User: The target is ribonuclease VapC: MSYLLDTCVVSEPTKPRPSAAVLAWLRSVDPDALHVSVITIGELERGIERLPDGARRRALRGWLEQLRGEATSRLLPVTDAVATEWGRLMAAAERRGAVLPVMDALIGATAIVHGLTVVTRNTSDIGRTGAAMLDPWHGA

The starting nanobody, numbered sequentially, is: QVQLQESGGGLVQAGGSLRLSCAASGNLFLIFYLGWYRQAPGKEREFVAGIAGSDTKYADSVKGRFTISRDNAKNTVYLQMNSLKPEDTAVYYCAAGLSGGDFDYWGQGTQVTVSS

Co-folded model of the target and the binder:
């Protein structure tokens, strides 16, 4: 089983009091099965840039650079195939009158193209894409 | 899991220098802080230096003499130890942990012996 980690899962270990369930899940999986989208890197960068200057911002900056270095082979770009699937998902949502946020659709499209399970707390929005999901906050 | 491997320990004369290395491997999503601790014979393990990103901390006893640095591409943390004193003699441990301040993963240690 191979996974695409959503931003909330990737950032959980950086919190002062991370969820024990999420940590247990991360400890249980093969690191080589874990993937991250470039969209998630962008969201993490945005979050860091919004922080005031200080020790926390500097620590997270270094952490993100470490993560990027280690995830290079498992860092998934928005390819032609992903963009095409994204367009299909957006049009399908529009036809049924559903709201599907653009970034969640890109995550879902990435997972569908690569046959990955999205690991996320945001099962509502990701679920609208039809991608397989796992919520590690409520499983162990 | 996370594996930590120290290297670079040895015997050195007082006033000398050593550089310790700690290579991290495994599930690196579980690592936010890296650091060095030491344990002299008959004493409690004590903090030496820590790093998170570019942010560094040092024990008062080593400040100005020791420098911690990190190579993110190699997932390796270094401890440059200058102006070594006999009281720096200890087993030095690399440690890794999450942002909550707890260190969950430890290396096997590397012996540093400073002779007068």
């Amino acid at each position: 089983m191979s996974y695409l980690l959503d931003t909330c899962v990737v950032s959980e270990p950086t919190k002062p009091r991370p969820s024990a369930a999420v940590l247990a899940w991360l400890r249980s999986v093969d690191p080589d099965a874990l993937h991250v989208s470039v969209i998630t890197i962008g969201e993490l960068e945005r979050g860091i840039e919004r922080l005031p200057d200080g020790a926390r911002r500097r620590a997270l900056r270094g952490w993100l650079e470490q993560l990027r270095g280690e995830a290079t082979s498992r860092l998934l770009p928005v390819t032609d195939a992903v963009a095409t699937e994204w367009g299909r998902l957006m049009a399908a949502a529009e036809r049924r009158g559903a709201v599907l946020p653009v970034m969640d659709a890109l995550i879902g499209a990435t997972a569908i193209v690569h046959g990955l399970t999205v690991v996320t707390r945001n099962t509502s929005d990701i679920g609208r894409t039809g991608a397989a999901m796992l919520d590690p906050w409520h499983g162990a | 899991q996370v594996q930590l491997q120290e290297s670079g320990g040895g015997l050195v004369q007082a006033g000398g220098s050593l550089r310790l290395s700690c290579a991290a491997s495994g599930n690196l999503f579980l690592i936010f802080y890296l650091g060095w601790y030491r344990q002299a014979p008959g004493k409690e393990r004590e903090f030496v230096a820590g790093i998170a990103g570019s942010d560094t901390k040092y024990a008062d006893s080593v400040k100005g003499r020791f420098t911690i640095s990190r190579d993110n591409a190699k997932n390796t943390v270094y401890l440059q130890m200058n102006s070594l004193k006999p009281e720096d003699t200890a087993v030095y441990y690399c440690a890794a942990g999450l942002s909550g301040g707890d260190f969950d993963y430890w290396g096997q240690g590397t012996q540093v012996t400073v002779s007068s």

Advisor: All structures and binding changes here are computed predictions, not measurements.

User: Is the nanobody mutant Leu30→Phe + Phe32→Tyr + Ser99→Asn + Tyr105→His a weaker or stronger partner for the target?

Advisor: Weaker, by prediction, so the start remains the running best. The original Leu30 rests against target Leu26 and Arg27, and Phe32 against target Leu60 and Trp63. Larger side chains may fit poorly there, but the mutant cannot be placed reliably.

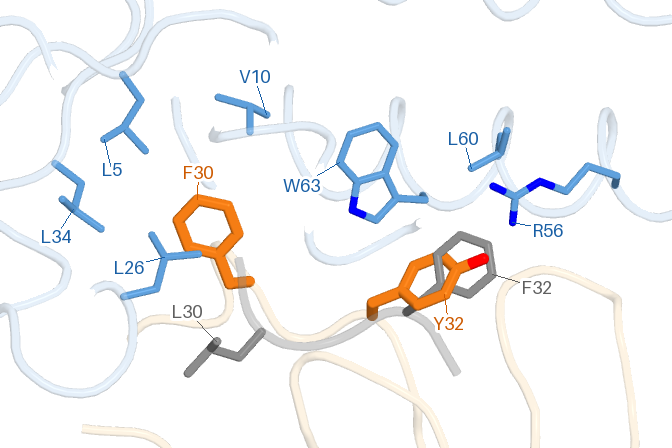
Phe32→Tyr and Leu30→Phe near target Leu26 and Trp63, with old side chains gray, new ones orange and target residues blue. Dashes in these pictures mark polar contacts in a single prediction; the discussion ignores those that don't recur across predictions.

User: If I introduce Leu28→Phe + Phe32→Arg + Ser99→Glu, does binding go down?

Advisor: Yes, predicted binding drops sharply. No dependable pose emerges. Arginine may be too polar for Phe32's hydrophobic site, and glutamate may forfeit Ser99's hydrogen bonds to the target backbone at Thr14 and Lys15.

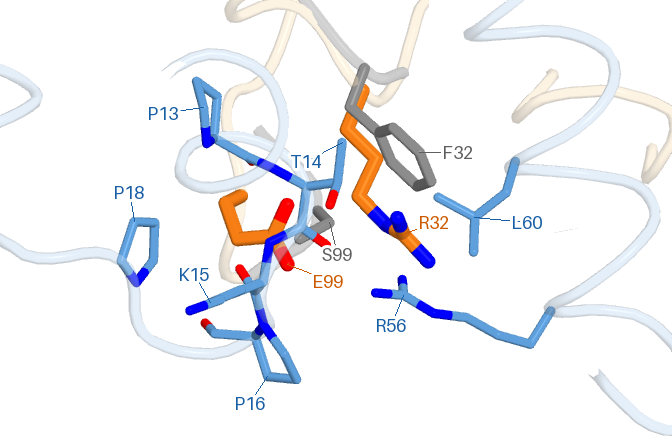
Ser99→Glu and Phe32→Arg, overlaid on the earlier pose, near target Thr14, Lys15 and Leu60.

User: Does Leu28→Ile + Phe29→Leu + Ser54→Tyr hold the target more tightly?

Advisor: Yes, in the model, and it becomes the running best. Where serine only grazes target Arg58, Tyr54 makes a backbone hydrogen bond to it, lies against target Arg61 and Gly62, and hydrogen-bonds to Glu65. Ile28 adds contact with target Gln66 and Leu67. These gains may outweigh Leu29's looser fit in the hydrophobic pocket around target Leu5, Val10 and Leu67.

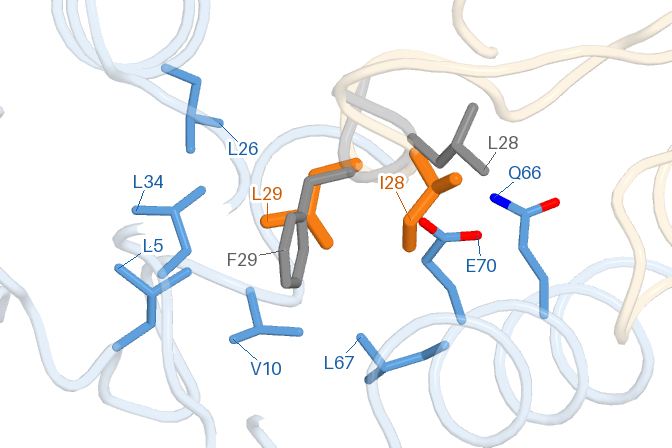
Phe29→Leu and Leu28→Ile near target Val10, Gln66 and Leu67.

User: Is Leu29→Arg + Gly53→Ile + Leu98→Arg + Tyr105→Ser a weaker or stronger partner?

Advisor: Far weaker, the prediction says, with no reliable placement. Both leucines face hydrophobic target residues, Leu98 meeting target Leu23, so burying charges there is plausibly costly.

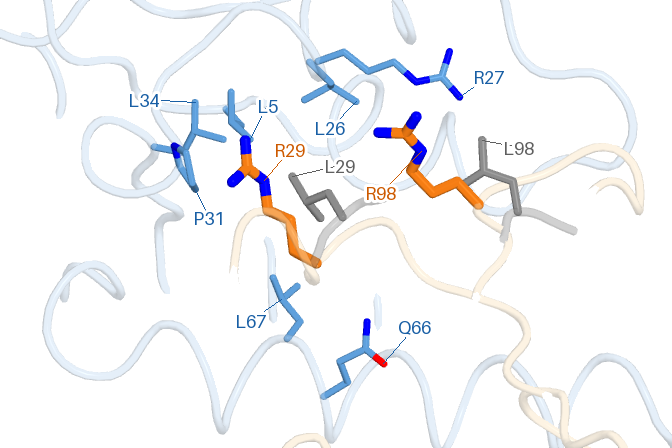
Leu29→Arg and Leu98→Arg, overlaid on the earlier pose, near target Leu5, Leu26 and Leu67.

User: With Asn27→Met + Leu29→Ile + Phe32→His + Ala52→Asp, does binding go down?

Advisor: Yes, computed binding falls steeply. The new contacts are uncertain, but histidine may be too polar to replace Phe32 against target Leu60 and Trp63.

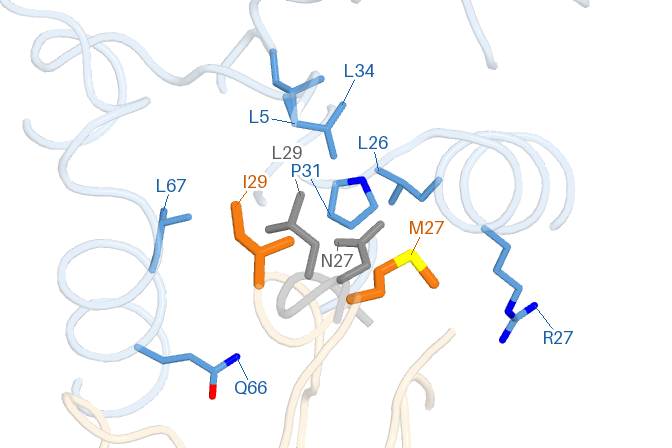
Leu29→Ile and Asn27→Met, overlaid on the earlier pose, near target Leu26, Pro31 and Leu34.

User: Does Leu29→Phe + Phe32→Ile + Tyr54→Gly + Gly100→Ser hold on more tightly?

Advisor: No, its modelled grip loosens. Phe29 refills the pocket, but Gly54 loses all of tyrosine's contacts, and Ile32 keeps target Thr14 and Trp63 while giving up Ala59 and Leu60. A fuller pocket apparently cannot compensate.

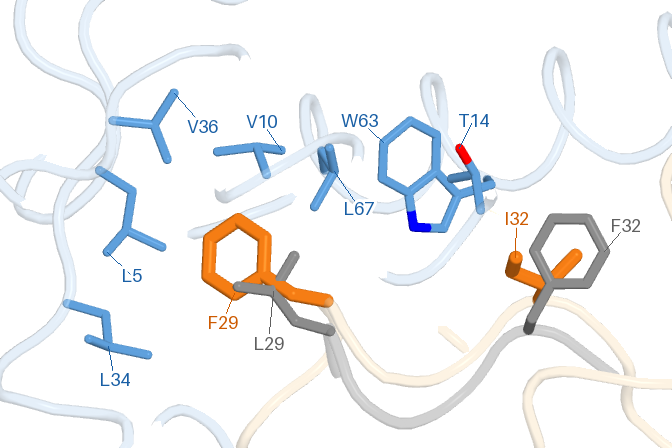
Leu29→Phe and Phe32→Ile near target Val10, Trp63 and Leu67.

User: Is Leu34→Met + Ala52→Glu + Asp55→Asn + Thr56→Leu weaker or stronger?

Advisor: Stronger, by prediction, making it the running best. Glu52 settles against target Ala59, which alanine only brushes. Asn55 trades aspartate's salt bridge with target Arg58 for hydrogen bonds to that residue and the backbone of target Ala55. Binder Met34 and Leu56 make no lasting contact, so the gain may come from positions 52 and 55.

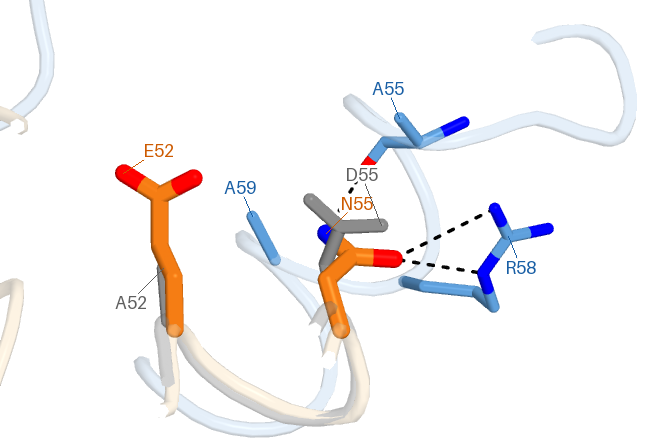
Asp55→Asn and Ala52→Glu near target Ala55, Arg58 and Ala59.

User: If I introduce Leu30→Arg + Gly53→Ser + Asn55→His, does binding go down?

Advisor: Yes, predicted binding drops greatly, leaving no trustworthy pose. Arginine at 30 would put a positive charge beside target Arg27, and histidine may not reproduce Asn55's hydrogen bonds.

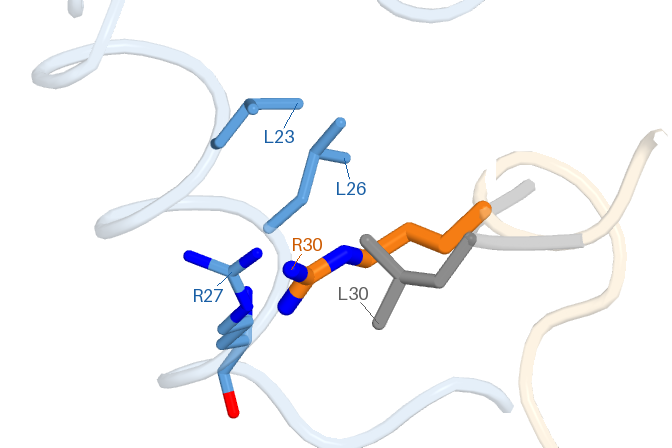
Leu30→Arg, overlaid on the earlier pose, near target Leu23, Leu26 and Arg27.

User: Does Phe32→Leu + Tyr54→Glu + Lys57→Ser grip more tightly?

Advisor: No, its computed grip loosens. Glu54 keeps the backbone hydrogen bond to target Arg58 but loses target Gly62 and Glu65, perhaps because the two glutamates repel. Of phenylalanine's partners, Leu32 retains only target Trp63.

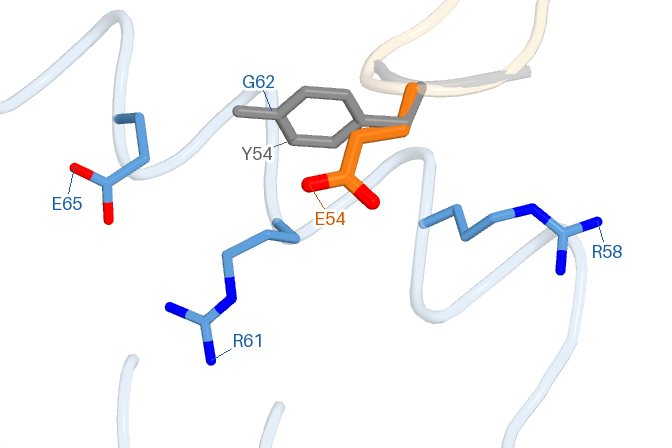
Tyr54→Glu near target Arg58, Arg61 and Glu65.

User: Is Ile28→Val + Leu29→Lys + Leu30→Tyr + Leu98→Met a weaker or stronger partner?

Advisor: Much weaker, in the model. Its placement is unresolved, but lysine would bring a charge into Leu29's hydrophobic pocket, one plausible cause among these changes.

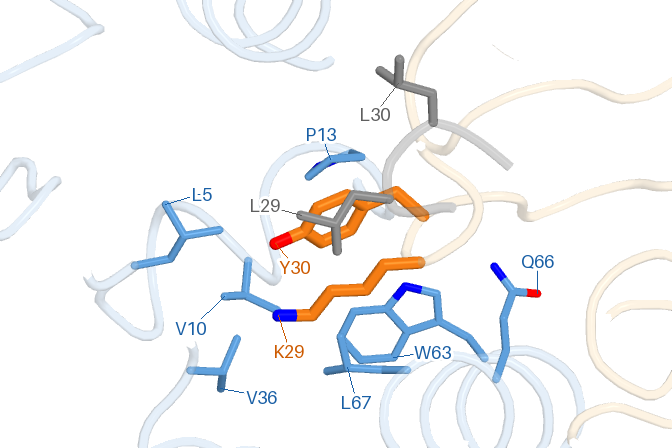
Leu30→Tyr and Leu29→Lys, overlaid on the earlier pose, near target Val10, Trp63 and Leu67.

User: With Gly26→Leu + Leu29→Trp + Leu30→Ala + Tyr54→Ile, does binding fall?

Advisor: Yes, predicted binding falls a long way. Although the pose is uncertain, tryptophan may overfill the pocket, alanine offers target Leu26 less surface, and isoleucine lacks a hydroxyl to bond with target Glu65.

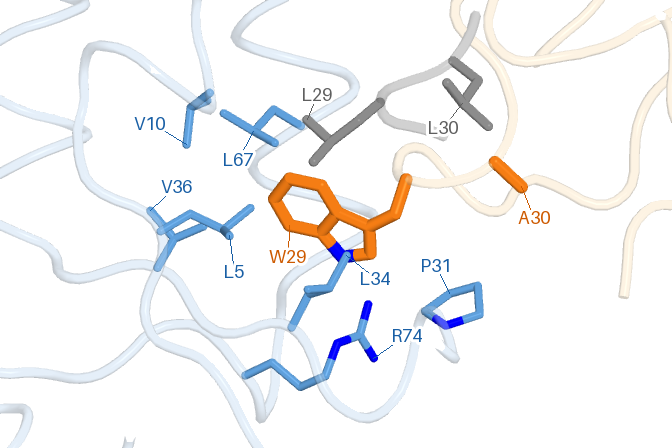
Leu29→Trp and Leu30→Ala near target Leu5, Val10 and Leu67.

User: Does Phe32→Leu + Gly100→Glu + Asp102→Ser hold on more tightly?

Advisor: No, its modelled grip stays similar, and the running best stands. Leu32 again keeps only target Trp63, while positions 100 and 102 make no stable contact before or after. Leucine thus seems tolerable, which points to Tyr54→Glu as the likelier problem in the earlier Leu32 mutant.

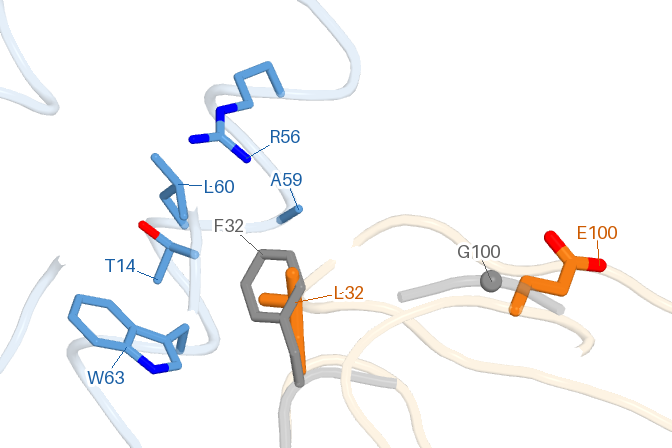
Phe32→Leu and Gly100→Glu, with target Thr14, Leu60 and Trp63.

User: Is Phe32→Ala + Gly53→Asp + Tyr105→His weaker or stronger?

Advisor: Far weaker, by prediction, with no settled pose. Alanine is probably too short to cover target Trp63, and aspartate may crowd the helix where Gly53 skims target Ala59 and Gly62.

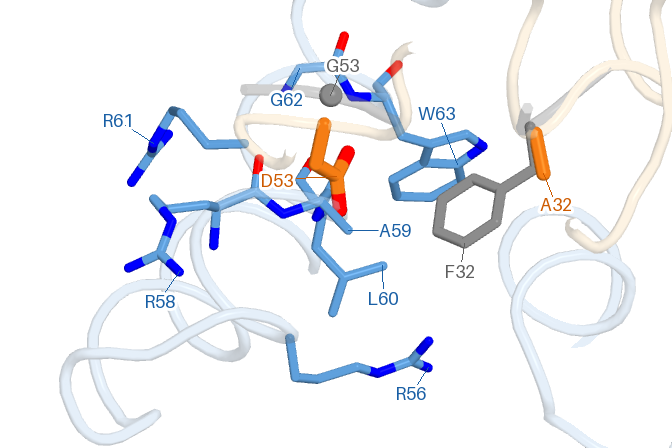
Phe32→Ala and Gly53→Asp, overlaid on the earlier pose, near target Ala59, Gly62 and Trp63.

User: If I introduce Ile31→Leu + Phe32→Ser + Asn55→Ile, does binding go down?

Advisor: Yes, computed binding drops heavily. The new contacts are unclear, but serine lacks Phe32's hydrophobic bulk, and isoleucine's side chain cannot hydrogen-bond to target Arg58 as asparagine's can.

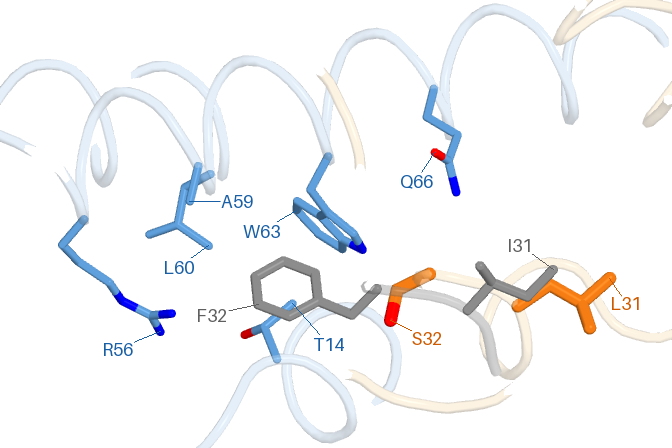
Phe32→Ser and Ile31→Leu near target Trp63 and Gln66.

User: Does Asn27→Ile + Phe32→Leu + Gly100→Glu + Phe103→Leu grip more tightly?

Advisor: Yes, by prediction, and it becomes the running best. Ile27 exchanges a hydrogen bond to the target backbone for hydrophobic contact with target Leu26 and Leu34, keeping Pro31. Leu32 meets target Pro13, Thr14 and Trp63, and Leu29 now sits against target Leu67. Glu100 and Leu103 make no steady contact. Since the changes at 32 and 100 also appear in a neutral mutant, Ile27 is the likeliest contributor, though it is never tested alone.

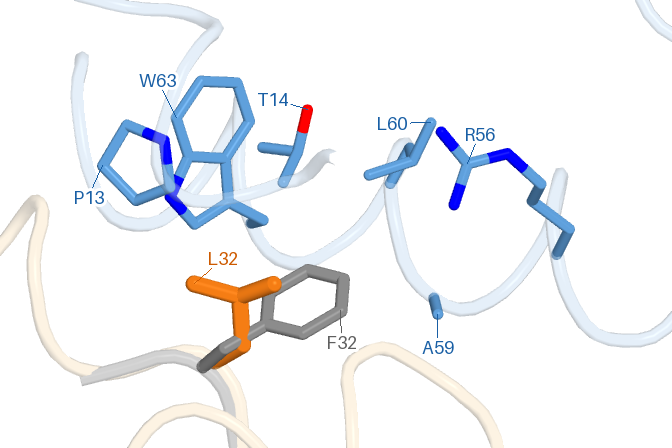
Phe32→Leu near target Pro13, Thr14 and Trp63.

User: Is Gly26→Ser + Leu29→Val + Tyr54→Leu + Leu98→Pro a weaker or stronger partner?

Advisor: Much weaker, the model suggests, and it cannot be positioned with confidence. Valine may fall short of target Val10 and Leu67, leucine cannot supply Tyr54's hydrogen bond to target Glu65, and proline may distort the loop facing target Leu23.

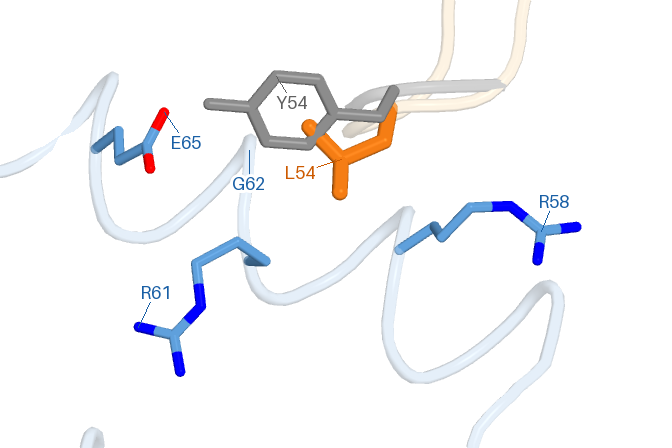
Tyr54→Leu, overlaid on the earlier pose, near target Arg61 and Glu65.

User: With Ile28→Arg + Leu29→Phe + Asp104→Glu, does binding go down?

Advisor: Yes, predicted binding drops. Arg28 and Phe29 add backbone hydrogen bonds to target Glu70 and Trp63, and Glu104 preserves the salt bridge with target Arg27. However, Leu32 loses target Pro13 and Leu98 loses target Leu23. These mixed contacts do not clearly explain the result.

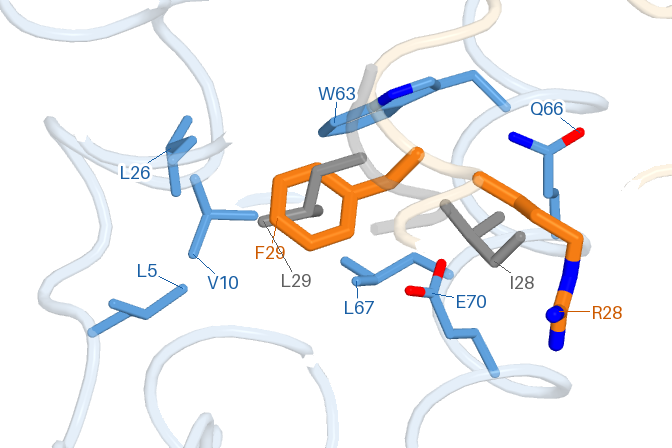
Leu29→Phe and Ile28→Arg near target Trp63, Leu67 and Glu70.

User: Does Glu52→Ile + Gly53→Ala + Asn55→Pro hold on more tightly?

Advisor: No, its computed grip loosens greatly, with no convincing pose. The original residues lie along the target helix from Ala55 to Gly62. Alanine may crowd that fit, while proline may bend the loop and remove Asn55's hydrogen bonds.

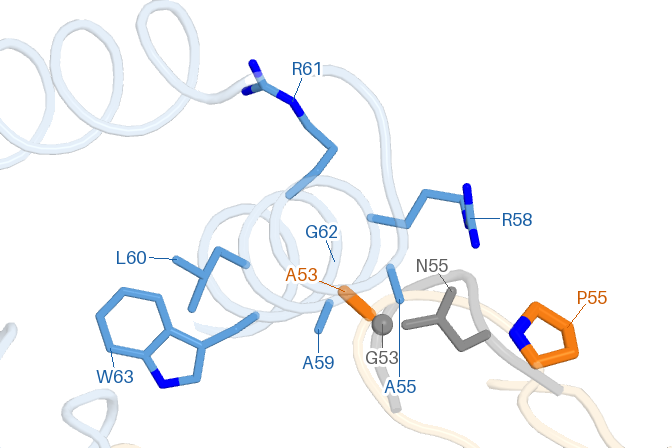
Gly53→Ala and Asn55→Pro, overlaid on the earlier pose, near target Ala55, Arg58 and Gly62.

User: Which design is best overall?

Advisor: The one carrying Asn27→Ile + Leu28→Ile + Phe29→Leu + Phe32→Leu + Leu34→Met + Ala52→Glu + Ser54→Tyr + Asp55→Asn + Thr56→Leu + Gly100→Glu + Phe103→Leu. Its interface is confidently modelled, and it is predicted to bind far better than the start.

Its sequence is: QVQLQESGGGLVQAGGSLRLSCAASGIILLILYMGWYRQAPGKEREFVAGIEGYNLKYADSVKGRFTISRDNAKNTVYLQMNSLKPEDTAVYYCAAGLSEGDLDYWGQGTQVTVSS

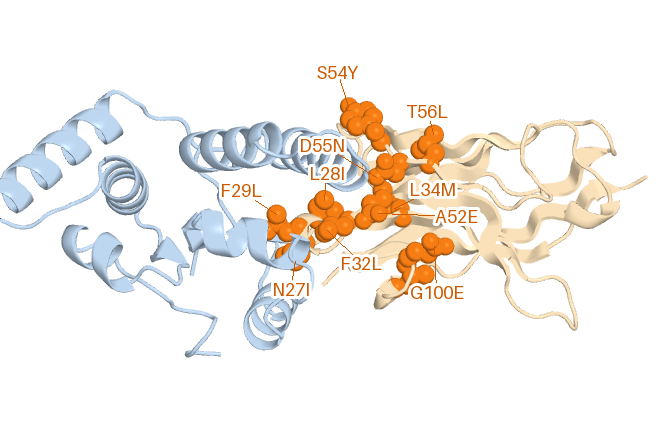
The final complex, with the target pale blue, the binder pale orange and side chains that differ from the start as orange spheres.

User: What does this target want from a binder?

Advisor: The predictions favor a hydrophobic first binding loop: isoleucines at 27 and 28, and leucines at 29, 30 and 32, covering target Val10, Leu26, Pro31, Trp63 and Leu67. In the second loop, they favor Glu52 against target Ala59, a compact Gly53, Tyr54 offering both a ring and a hydrogen bond to target Glu65, and Asn55 bonding to target Ala55 and Arg58. The third loop supplies Leu98 against target Leu23 and an acidic residue at 104 for target Arg27.

Because the changes come in groups, individual causes remain inferences. Still, the predictions argue against charges at binder positions 29 and 98, small or polar residues at 32, and replacing Leu30, Gly53 or Tyr54.